# Side-chain replacements in a minibinder against MXAN_2022

The target is MXAN_2022, a UPF0301 family protein from Myxococcus xanthus. Its site combines strands, short helical stretches and loops, with hydrophobic side chains lying among polar and charged ones. The binder has 68 residues and three helices.

Target sequence: MKNLAPGLLLAMPQLGDPNFYRSVVLMLEHSESGSMGLVINRGAPLTLGELARGQNLGIAAGRKEHSVYLGGPVEPQRGFVLHDDTEQREKHSVLPGLFLSVTLDALGPLLTNPNPRLRFCLGYAGWGPRQLESEIAAGSWLFTEATAEAVLGHEPSKLWDTTLRGMGVDPAMLVMGRGMN

Starting binder: MSKKEKFLRLFQAILFNDDETTEEEYEEIYKLLFEMNGDPFKYRYTSKEQREIYERFMERIRRERRRR

Structure prediction before any mutation:
């Protein structure tokens, strides 16, 4: 069985519900017990500045207007900070150049350090045993390798298109391939 | 009070709170997020399996931090 974490999943139209159109998921865990990931390109109408103020935390001025992201529908109170801050002590290495921090104690220093790149996600997506494999087999997701640049460097609003094109797939072909005009 | 302000107040109380979030708080946060942004995974529900996967992931991370 291929381990899909770390990796990126791109939602295909075959997911059945247009509300998942163009979602990109960073896989964090994949095992016989199930899978877990973060949607990384779905912005909330909330800024990091507003989040920091609500938590009585400082924040670098250049971060104040950056978006908070919706990582998925499960436990939206859980925060996940994807970043490339090598000086952060409380972190987990997801892949080369990409770290994850999940505690309030980590959040303050990350927000006040102006240099590293950062993506703050609320909540997560989960799959039961073999559920993700079945969805991939049904054509609901395309899988590709994740890189720190894909997660932190690309514009989230263009990430699905950019990643798909990097795989050699024209997004327009997916609509035409379904026969919808 | 706007839905955004209501969300921020509730969320401030429960962010990173692993064990103390009530069912009512979960439902209210979910409702506010749905009303603000839609539900990108509306066929995916909170389940025991998803929480178990999360807890296994968190245990692995905690072990890695302890080794430092």

Every structure and effect described here is computed, not measured. Each trial makes replacements in the parent sequence, the best design so far, and is compared with it.

## Trial 1: p.Lys42Ile/p.Phe57Lys

Binder Lys42, in a loop, touches target Asp17, while Phe57 in helix 3 rests on the target's Leu28, Met36 and Leu100. If both replacements are made, binding is predicted to be far poorer, so the parent stays.

The variant has no reliable pose from which to read contacts. Putting a charge into a hydrophobic patch is a plausible cause, but the effect of Lys57 cannot be separated from that of Ile42.

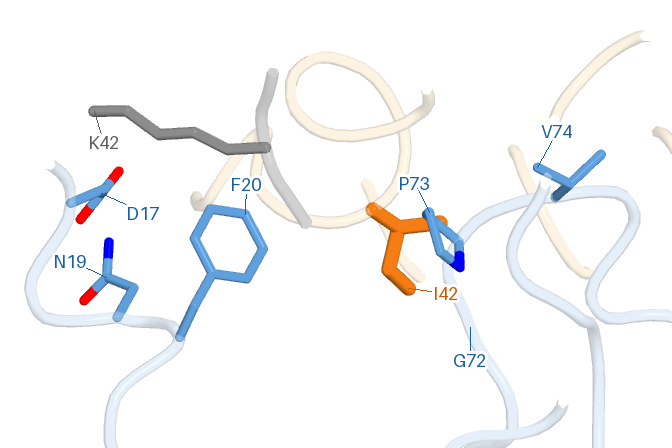
The p.Lys42Ile site, laid onto the parent's pose near target Asp17, Asn19 and Pro73, with the old side chain gray, the new one orange and target residues blue. Here and below, any dashes link polar atoms that lie close in one sampled model; the text goes by what most predictions agree on, which may be fewer bonds.

## Trial 2: p.Leu15Phe/p.Asp18Gln

In the loop after helix 1, binder Leu15 touches target Gln55, and Asp18 forms a salt bridge with target Arg78. Think of this pair as neutral for predicted binding; it is not carried forward.

Phe15 lies against target Leu104, and Gln18 hydrogen-bonds to Arg78. Binder Glu55 gains a salt bridge to that arginine, while Phe16 loses its backbone bond to target Gln77. These changes may cancel.

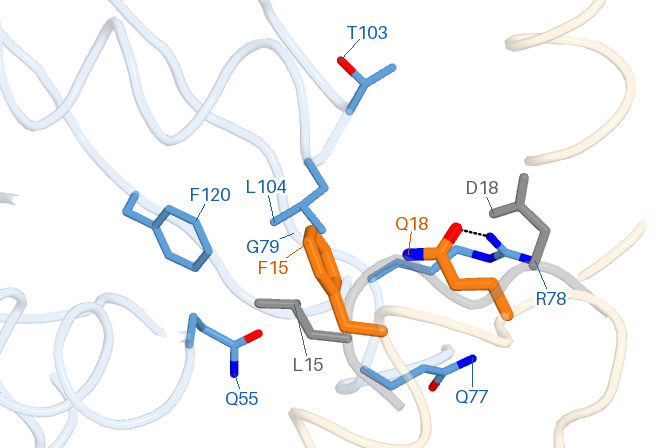
The p.Leu15Phe/p.Asp18Gln sites with target Gln55, Arg78 and Leu104.

## Trial 3: p.Phe11Leu

Binder Phe11, in helix 1, contacts the target's Leu51, Gln77 and Leu122. The p.Phe11Leu variant is predicted to bind more strongly, and it becomes the parent sequence.

Leu11 keeps the Leu122 contact, and its backbone hydrogen-bonds to target Gln55. Binder Leu15 now reaches target Phe120, although Arg44 loses a salt bridge to target Glu135. A smaller side chain that is still hydrophobic may let helix 1 settle more comfortably.

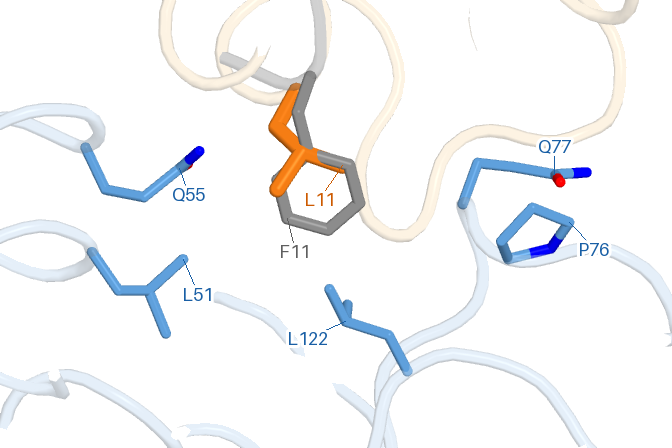
The p.Phe11Leu site with target Leu51, Gln55, Gln77 and Leu122.

## Trial 4: p.Ile14Asn

Binder Ile14, at the end of helix 1, leans on target Gln77. For the p.Ile14Asn variant, we'd expect binding on par with the parent's, and the parent is retained.

Asn14 still touches Gln77, though the backbone bonds from binder Leu11 to Gln55 and from Phe16 to Gln77 disappear. Beside a polar glutamine, isoleucine's hydrophobic character seems dispensable.

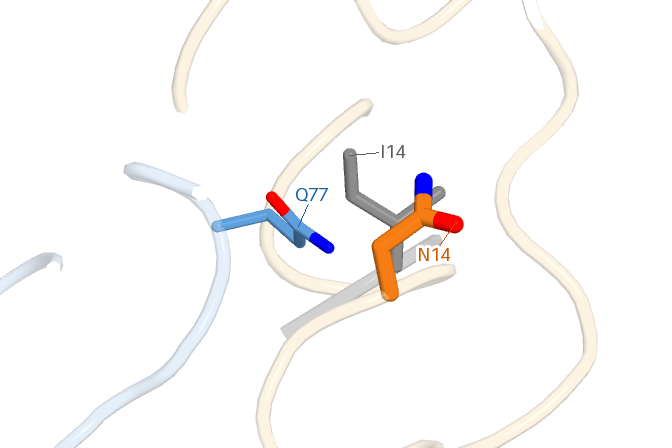
The p.Ile14Asn site with target Gln77.

## Trial 5: p.Arg44Asn

Binder Arg44, in the loop before helix 3, has no persistent target contact in the current parent. Predicted binding after p.Arg44Asn is about the same, so Arg44 stays.

Asn44 finds no partner either, and binder Phe41 loses a backbone bond to target Asn19. A charge with nothing to pair with probably contributes little.

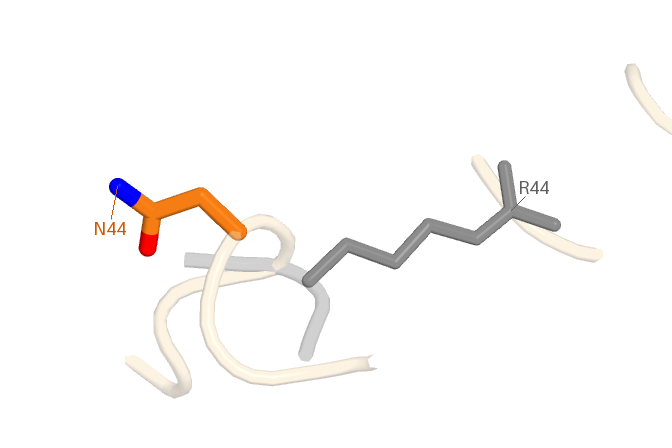
The p.Arg44Asn site, with the old binder laid onto the new pose and no target residue close enough to draw.

## Trial 6: p.Thr46Pro/p.Ile53Val

Binder Thr46, in that same loop, touches target Val74. Ile53 in helix 3 lies over the target's Gly34, Ser35 and Met36. If these replacements are made, binding is expected to be better, and both enter the parent sequence.

Pro46 contacts target Glu75, and Val53 adds Glu29 to the old isoleucine contacts. Binder Thr21 also meets target Gln77. Proline may stiffen the loop, and valine may fit closer to the strand, but neither can be credited alone.

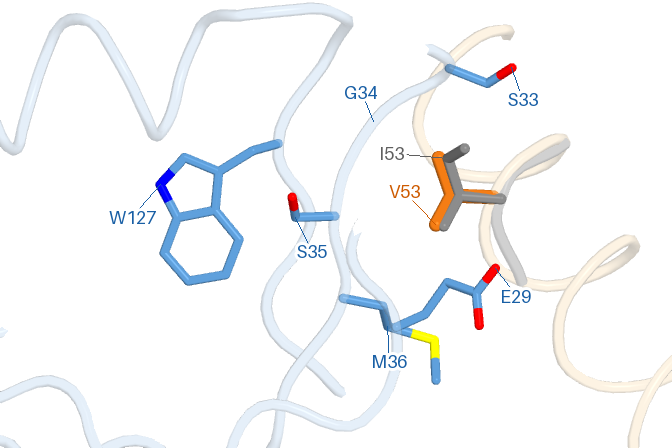
The p.Ile53Val site with target Glu29, Gly34, Ser35 and Met36.

## Trial 7: p.Arg65His

Late in helix 3, binder Arg65 only grazes the target's Glu90, Lys91 and Thr103. Think of p.Arg65His as a neutral replacement for modelled binding; the parent is unchanged.

His65 rests against Glu90, while binder Arg60 loses a hydrogen bond to the backbone of target Leu28. Position 65 appears too peripheral for this exchange to matter.

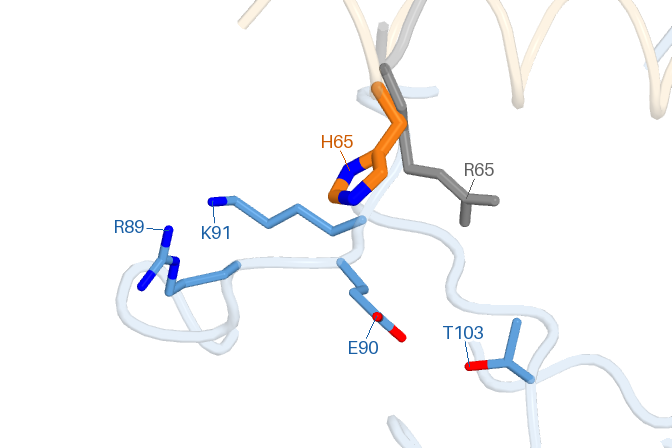
The p.Arg65His site with target Glu90, Lys91 and Thr103.

## Trial 8: p.Leu11Ser

Binder Leu11 hydrogen-bonds through its backbone to target Gln55. The p.Leu11Ser variant is predicted to bind less strongly, so leucine is kept.

Ser11 hardly reaches Gln55, and binder Leu15 trades target Phe120 for Gln77. Serine has the same backbone groups, so the side chain presumably helps position them. With phenylalanine and serine both behind leucine, a medium-sized hydrophobic residue seems to fit best.

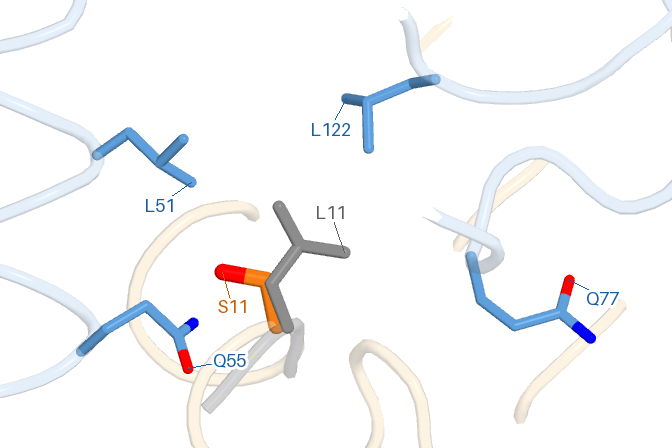
The p.Leu11Ser site with target Leu51, Gln55 and Leu122.

## Trial 9: p.Thr21Val

Binder Thr21, in the loop before helix 2, touches target Gln77 and hydrogen-bonds to it. For p.Thr21Val, we'd expect binding to match the parent's, and the replacement is set aside.

Valine has a similar shape without the hydroxyl, so it keeps the contact and loses the bond. Binder Arg65 also gains a salt bridge to target Glu90, and Phe16 leaves target Leu107. The threonine bond may be worth little when water can substitute for it.

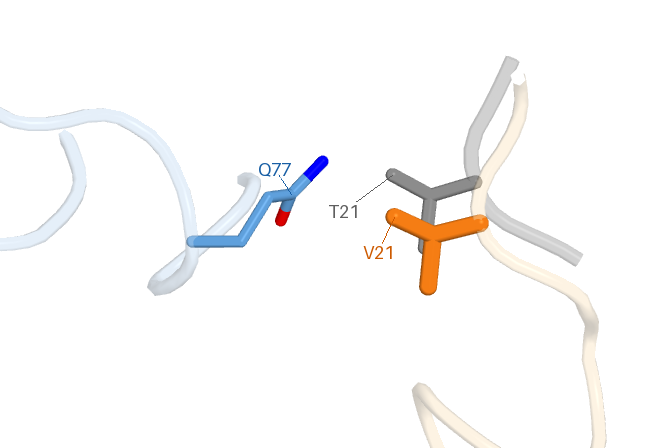
The p.Thr21Val site with target Gln77.

## Trial 10: p.Ile14Tyr

Binder Ile14 still lies against target Gln77. Predicted binding after p.Ile14Tyr is stronger, making this variant the parent sequence.

Tyr14 keeps that contact and adds a bond from its backbone to target Arg78. Binder Leu8 meets target Leu51 and takes over the backbone bond to Gln55 from Leu11, while Phe16 loses its backbone bond to Gln77. Since asparagine merely matched isoleucine, polarity alone is an unlikely explanation. The broad ring may reseat the helix and the adjoining loop.

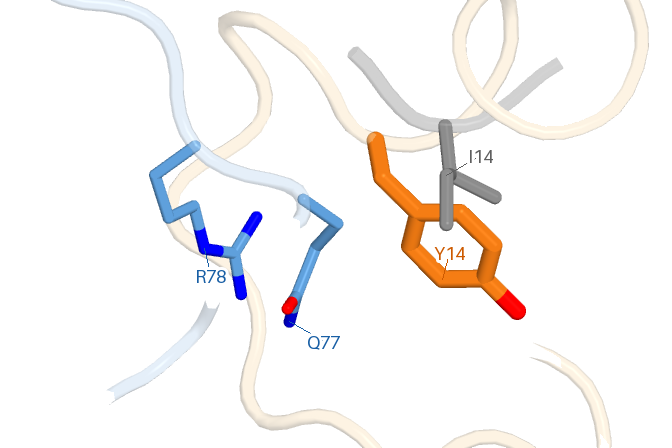
The p.Ile14Tyr site with target Gln77 and Arg78.

## Trial 11: p.Thr22Ser/p.Arg65Ala

Binder Thr22 is a loop residue with no lasting target contact, and Arg65 now touches target Glu90. If both are replaced, binding is predicted to be comparable, and the parent stands.

Neither Ser22 nor Ala65 engages the target. Together with the histidine result, this suggests that position 65 needs neither a long side chain nor a charge.

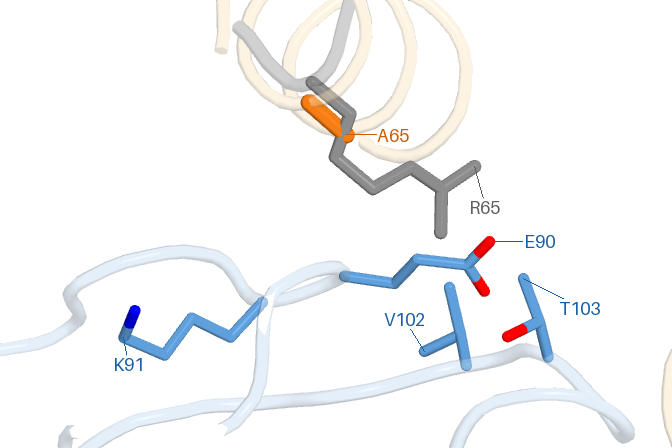
The p.Arg65Ala site with target Glu90, Lys91 and Thr103.

## Trial 12: p.Asp18Leu

In this parent, binder Asp18 only brushes target Arg78. Think of p.Asp18Leu as a predicted downgrade to binding; aspartate remains.

Leu18 does lie against Arg78, but binder Thr21 loses its hydrogen bond to that arginine, and Leu8 its backbone bond to target Gln55. Glutamine was tolerated here in an earlier pair, so the loop may need polarity more than it needs negative charge.

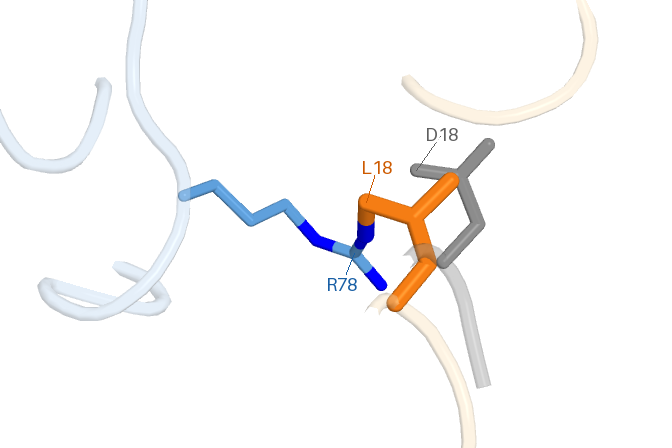
The p.Asp18Leu site with target Arg78.

## Trial 13: p.Ile61Val

Binder Ile61, in helix 3, sits against target His92. The p.Ile61Val variant is expected to bind about as strongly and is not adopted.

Val61 keeps the His92 contact, and nothing else shifts appreciably. Isoleucine's extra carbon appears unnecessary here.

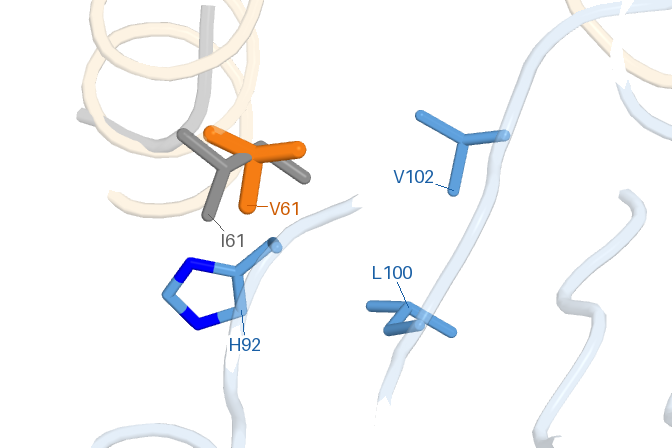
The p.Ile61Val site with target His92, Leu100 and Val102.

## Trial 14: p.Leu33Val/p.Val53Leu

Binder Leu33, in helix 2, touches target Pro76, while Val53 covers the target's Glu29, Gly34, Ser35 and Met36. For this variant, we'd expect weaker binding than the parent's, so both original residues stay.

Val33 still meets Pro76, but Leu53 loses Glu29 and Met36. The backbone bonds from binder Leu8, Tyr14 and Pro40 to the target also vanish. Leucine may fit this shallow surface poorly, though Val33 could share the blame.

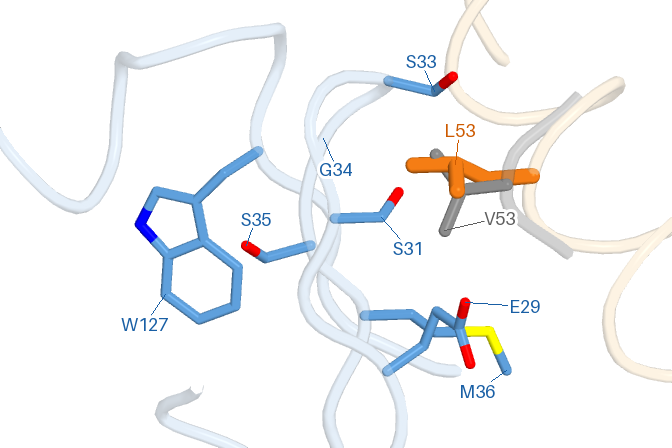
The p.Val53Leu site with target Glu29, Gly34, Ser35 and Met36.

## Trial 15: p.Gln50Ile/p.Phe57Leu

In helix 3, binder Gln50 touches target Val74 and Gly126 and hydrogen-bonds to the Gly126 backbone. Phe57 contacts the target's Leu28, Glu29, Met36 and Leu100. Binding after these replacements is predicted to be weaker, and neither is kept.

Ile50 touches target Tyr124 and Gly126, but its side chain cannot hydrogen-bond, and Leu57 falls short of Leu100. Either loss could matter, and new contacts from binder Arg44 to target Asp17 and Pro73 apparently do not compensate.

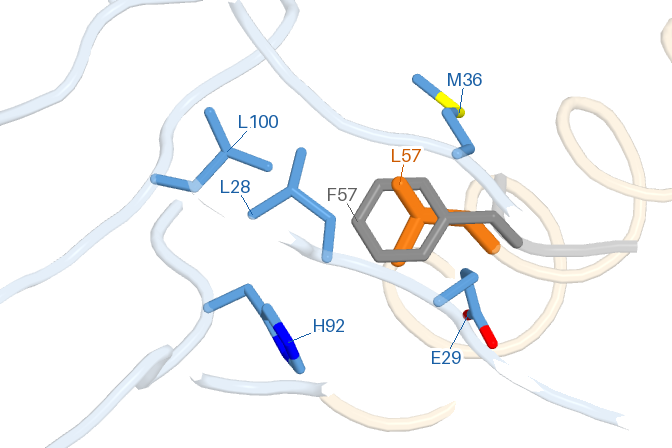
The p.Phe57Leu site with target Leu28, Glu29, Met36 and Leu100.

## Trial 16: p.Leu15Tyr

Binder Leu15 now nestles against the target's Gln55, Gly79 and Phe120, with a backbone-to-backbone bond to Gly79. If p.Leu15Tyr is made, binding is expected to be far poorer, and the parent is kept.

Tyr15 abandons these contacts for target Leu104, and binder Gln12 and Tyr14 lose their bonds to target Gly54 and Arg78. Phenylalanine also lay against Leu104, without an overall penalty, but in an earlier parent and alongside Gln18. The cost may therefore come from the hydroxyl, or from disturbing a loop arrangement that the earlier parent lacked.

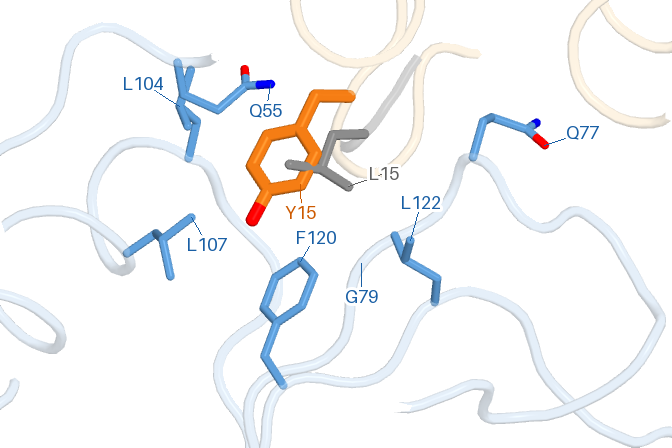
The p.Leu15Tyr site with target Gln55, Gly79, Leu104 and Phe120.

## Trial 17: p.Asn17Ile

Binder Asn17, in the same loop, bonds through its backbone to target Arg78. Think of p.Asn17Ile as a step down in predicted binding; asparagine stays.

Ile17 preserves that bond, yet binder Leu8, Tyr14 and Leu15 lose their backbone bonds to the target. The residue's own contacts do not explain the result. Perhaps a beta-branched side chain disfavors the turn that asparagine allows.

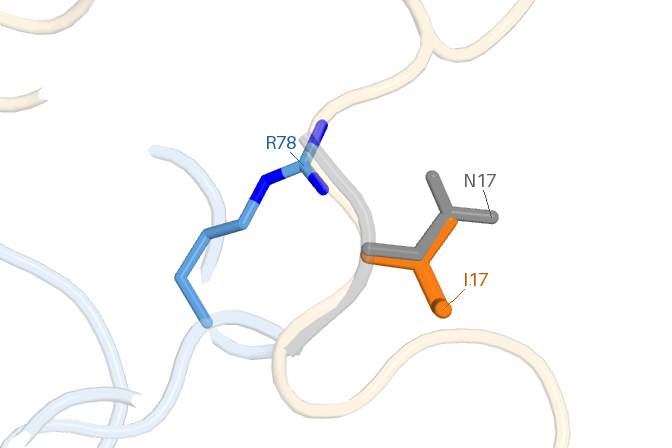
The p.Asn17Ile site with target Arg78.

## Trial 18: p.Tyr54Asn

Binder Tyr54, in the middle of helix 3, packs among the target's Met36, Phe80 and Tyr124. The p.Tyr54Asn variant is predicted to bind far less strongly and is discarded.

Asn54 touches Met36 and Tyr124 but misses Phe80, and binder Leu8 and Tyr14 again lose their backbone bonds. A small amide likely leaves this hydrophobic, aromatic hollow underfilled.

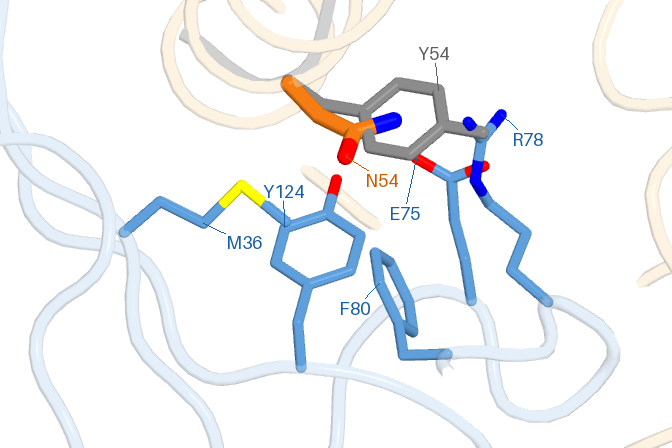
The p.Tyr54Asn site with target Met36, Phe80 and Tyr124.

## The resulting design

The best design comes from trial 10 and carries p.Phe11Leu/p.Ile14Tyr/p.Thr46Pro/p.Ile53Val. Its modelled interface is confident, and its predicted binding is far better than the starting binder's.

Final binder: MSKKEKFLRLLQAYLFNDDETTEEEYEEIYKLLFEMNGDPFKYRYPSKEQREVYERFMERIRRERRRR

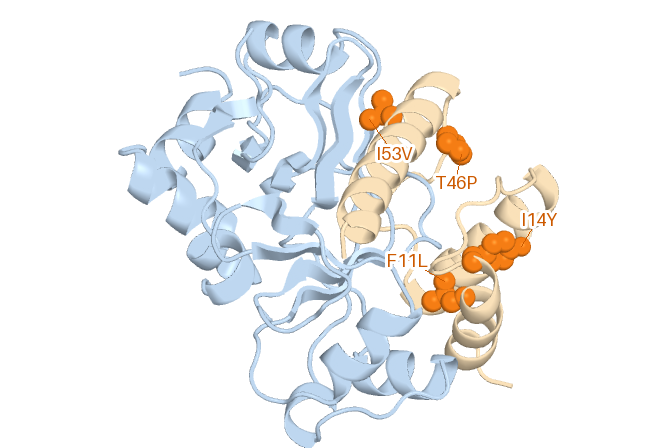
The whole final complex, with the target pale blue, the binder pale orange and side chains that differ from the start as orange spheres.

## What this target wants from a binder

Around helix 1 and its following loop, the predictions favor a medium-sized hydrophobic residue at binder position 11, near target Leu122, and tyrosine at 14, against Gln77. They favor leucine at 15, by Gly79 and Phe120, with polar residues at 17 and 18 near Arg78. Backbone bonds to target Gln55, Arg78 and Gly79 accompany this arrangement, and variants predicted to be weaker often lose some of them. Binder Phe16 also makes broad hydrophobic contact, though it was never replaced.

Along helix 3, the predictions favor a large aromatic residue at 54, facing target Met36, Phe80 and Tyr124. Evidence from paired replacements also supports Pro46, a hydrogen-bonding Gln50, a compact Val53 and Phe57 on the patch around target Leu28 and Leu100. Binder positions 21, 22, 44, 61 and 65 tolerate the replacements tried.

The predictions argue against serine at 11, tyrosine at 15, aliphatic side chains at 17 and 18, and a small polar residue at 54. Less certainly, they also discourage leucine at 53 and a smaller or charged residue at 57.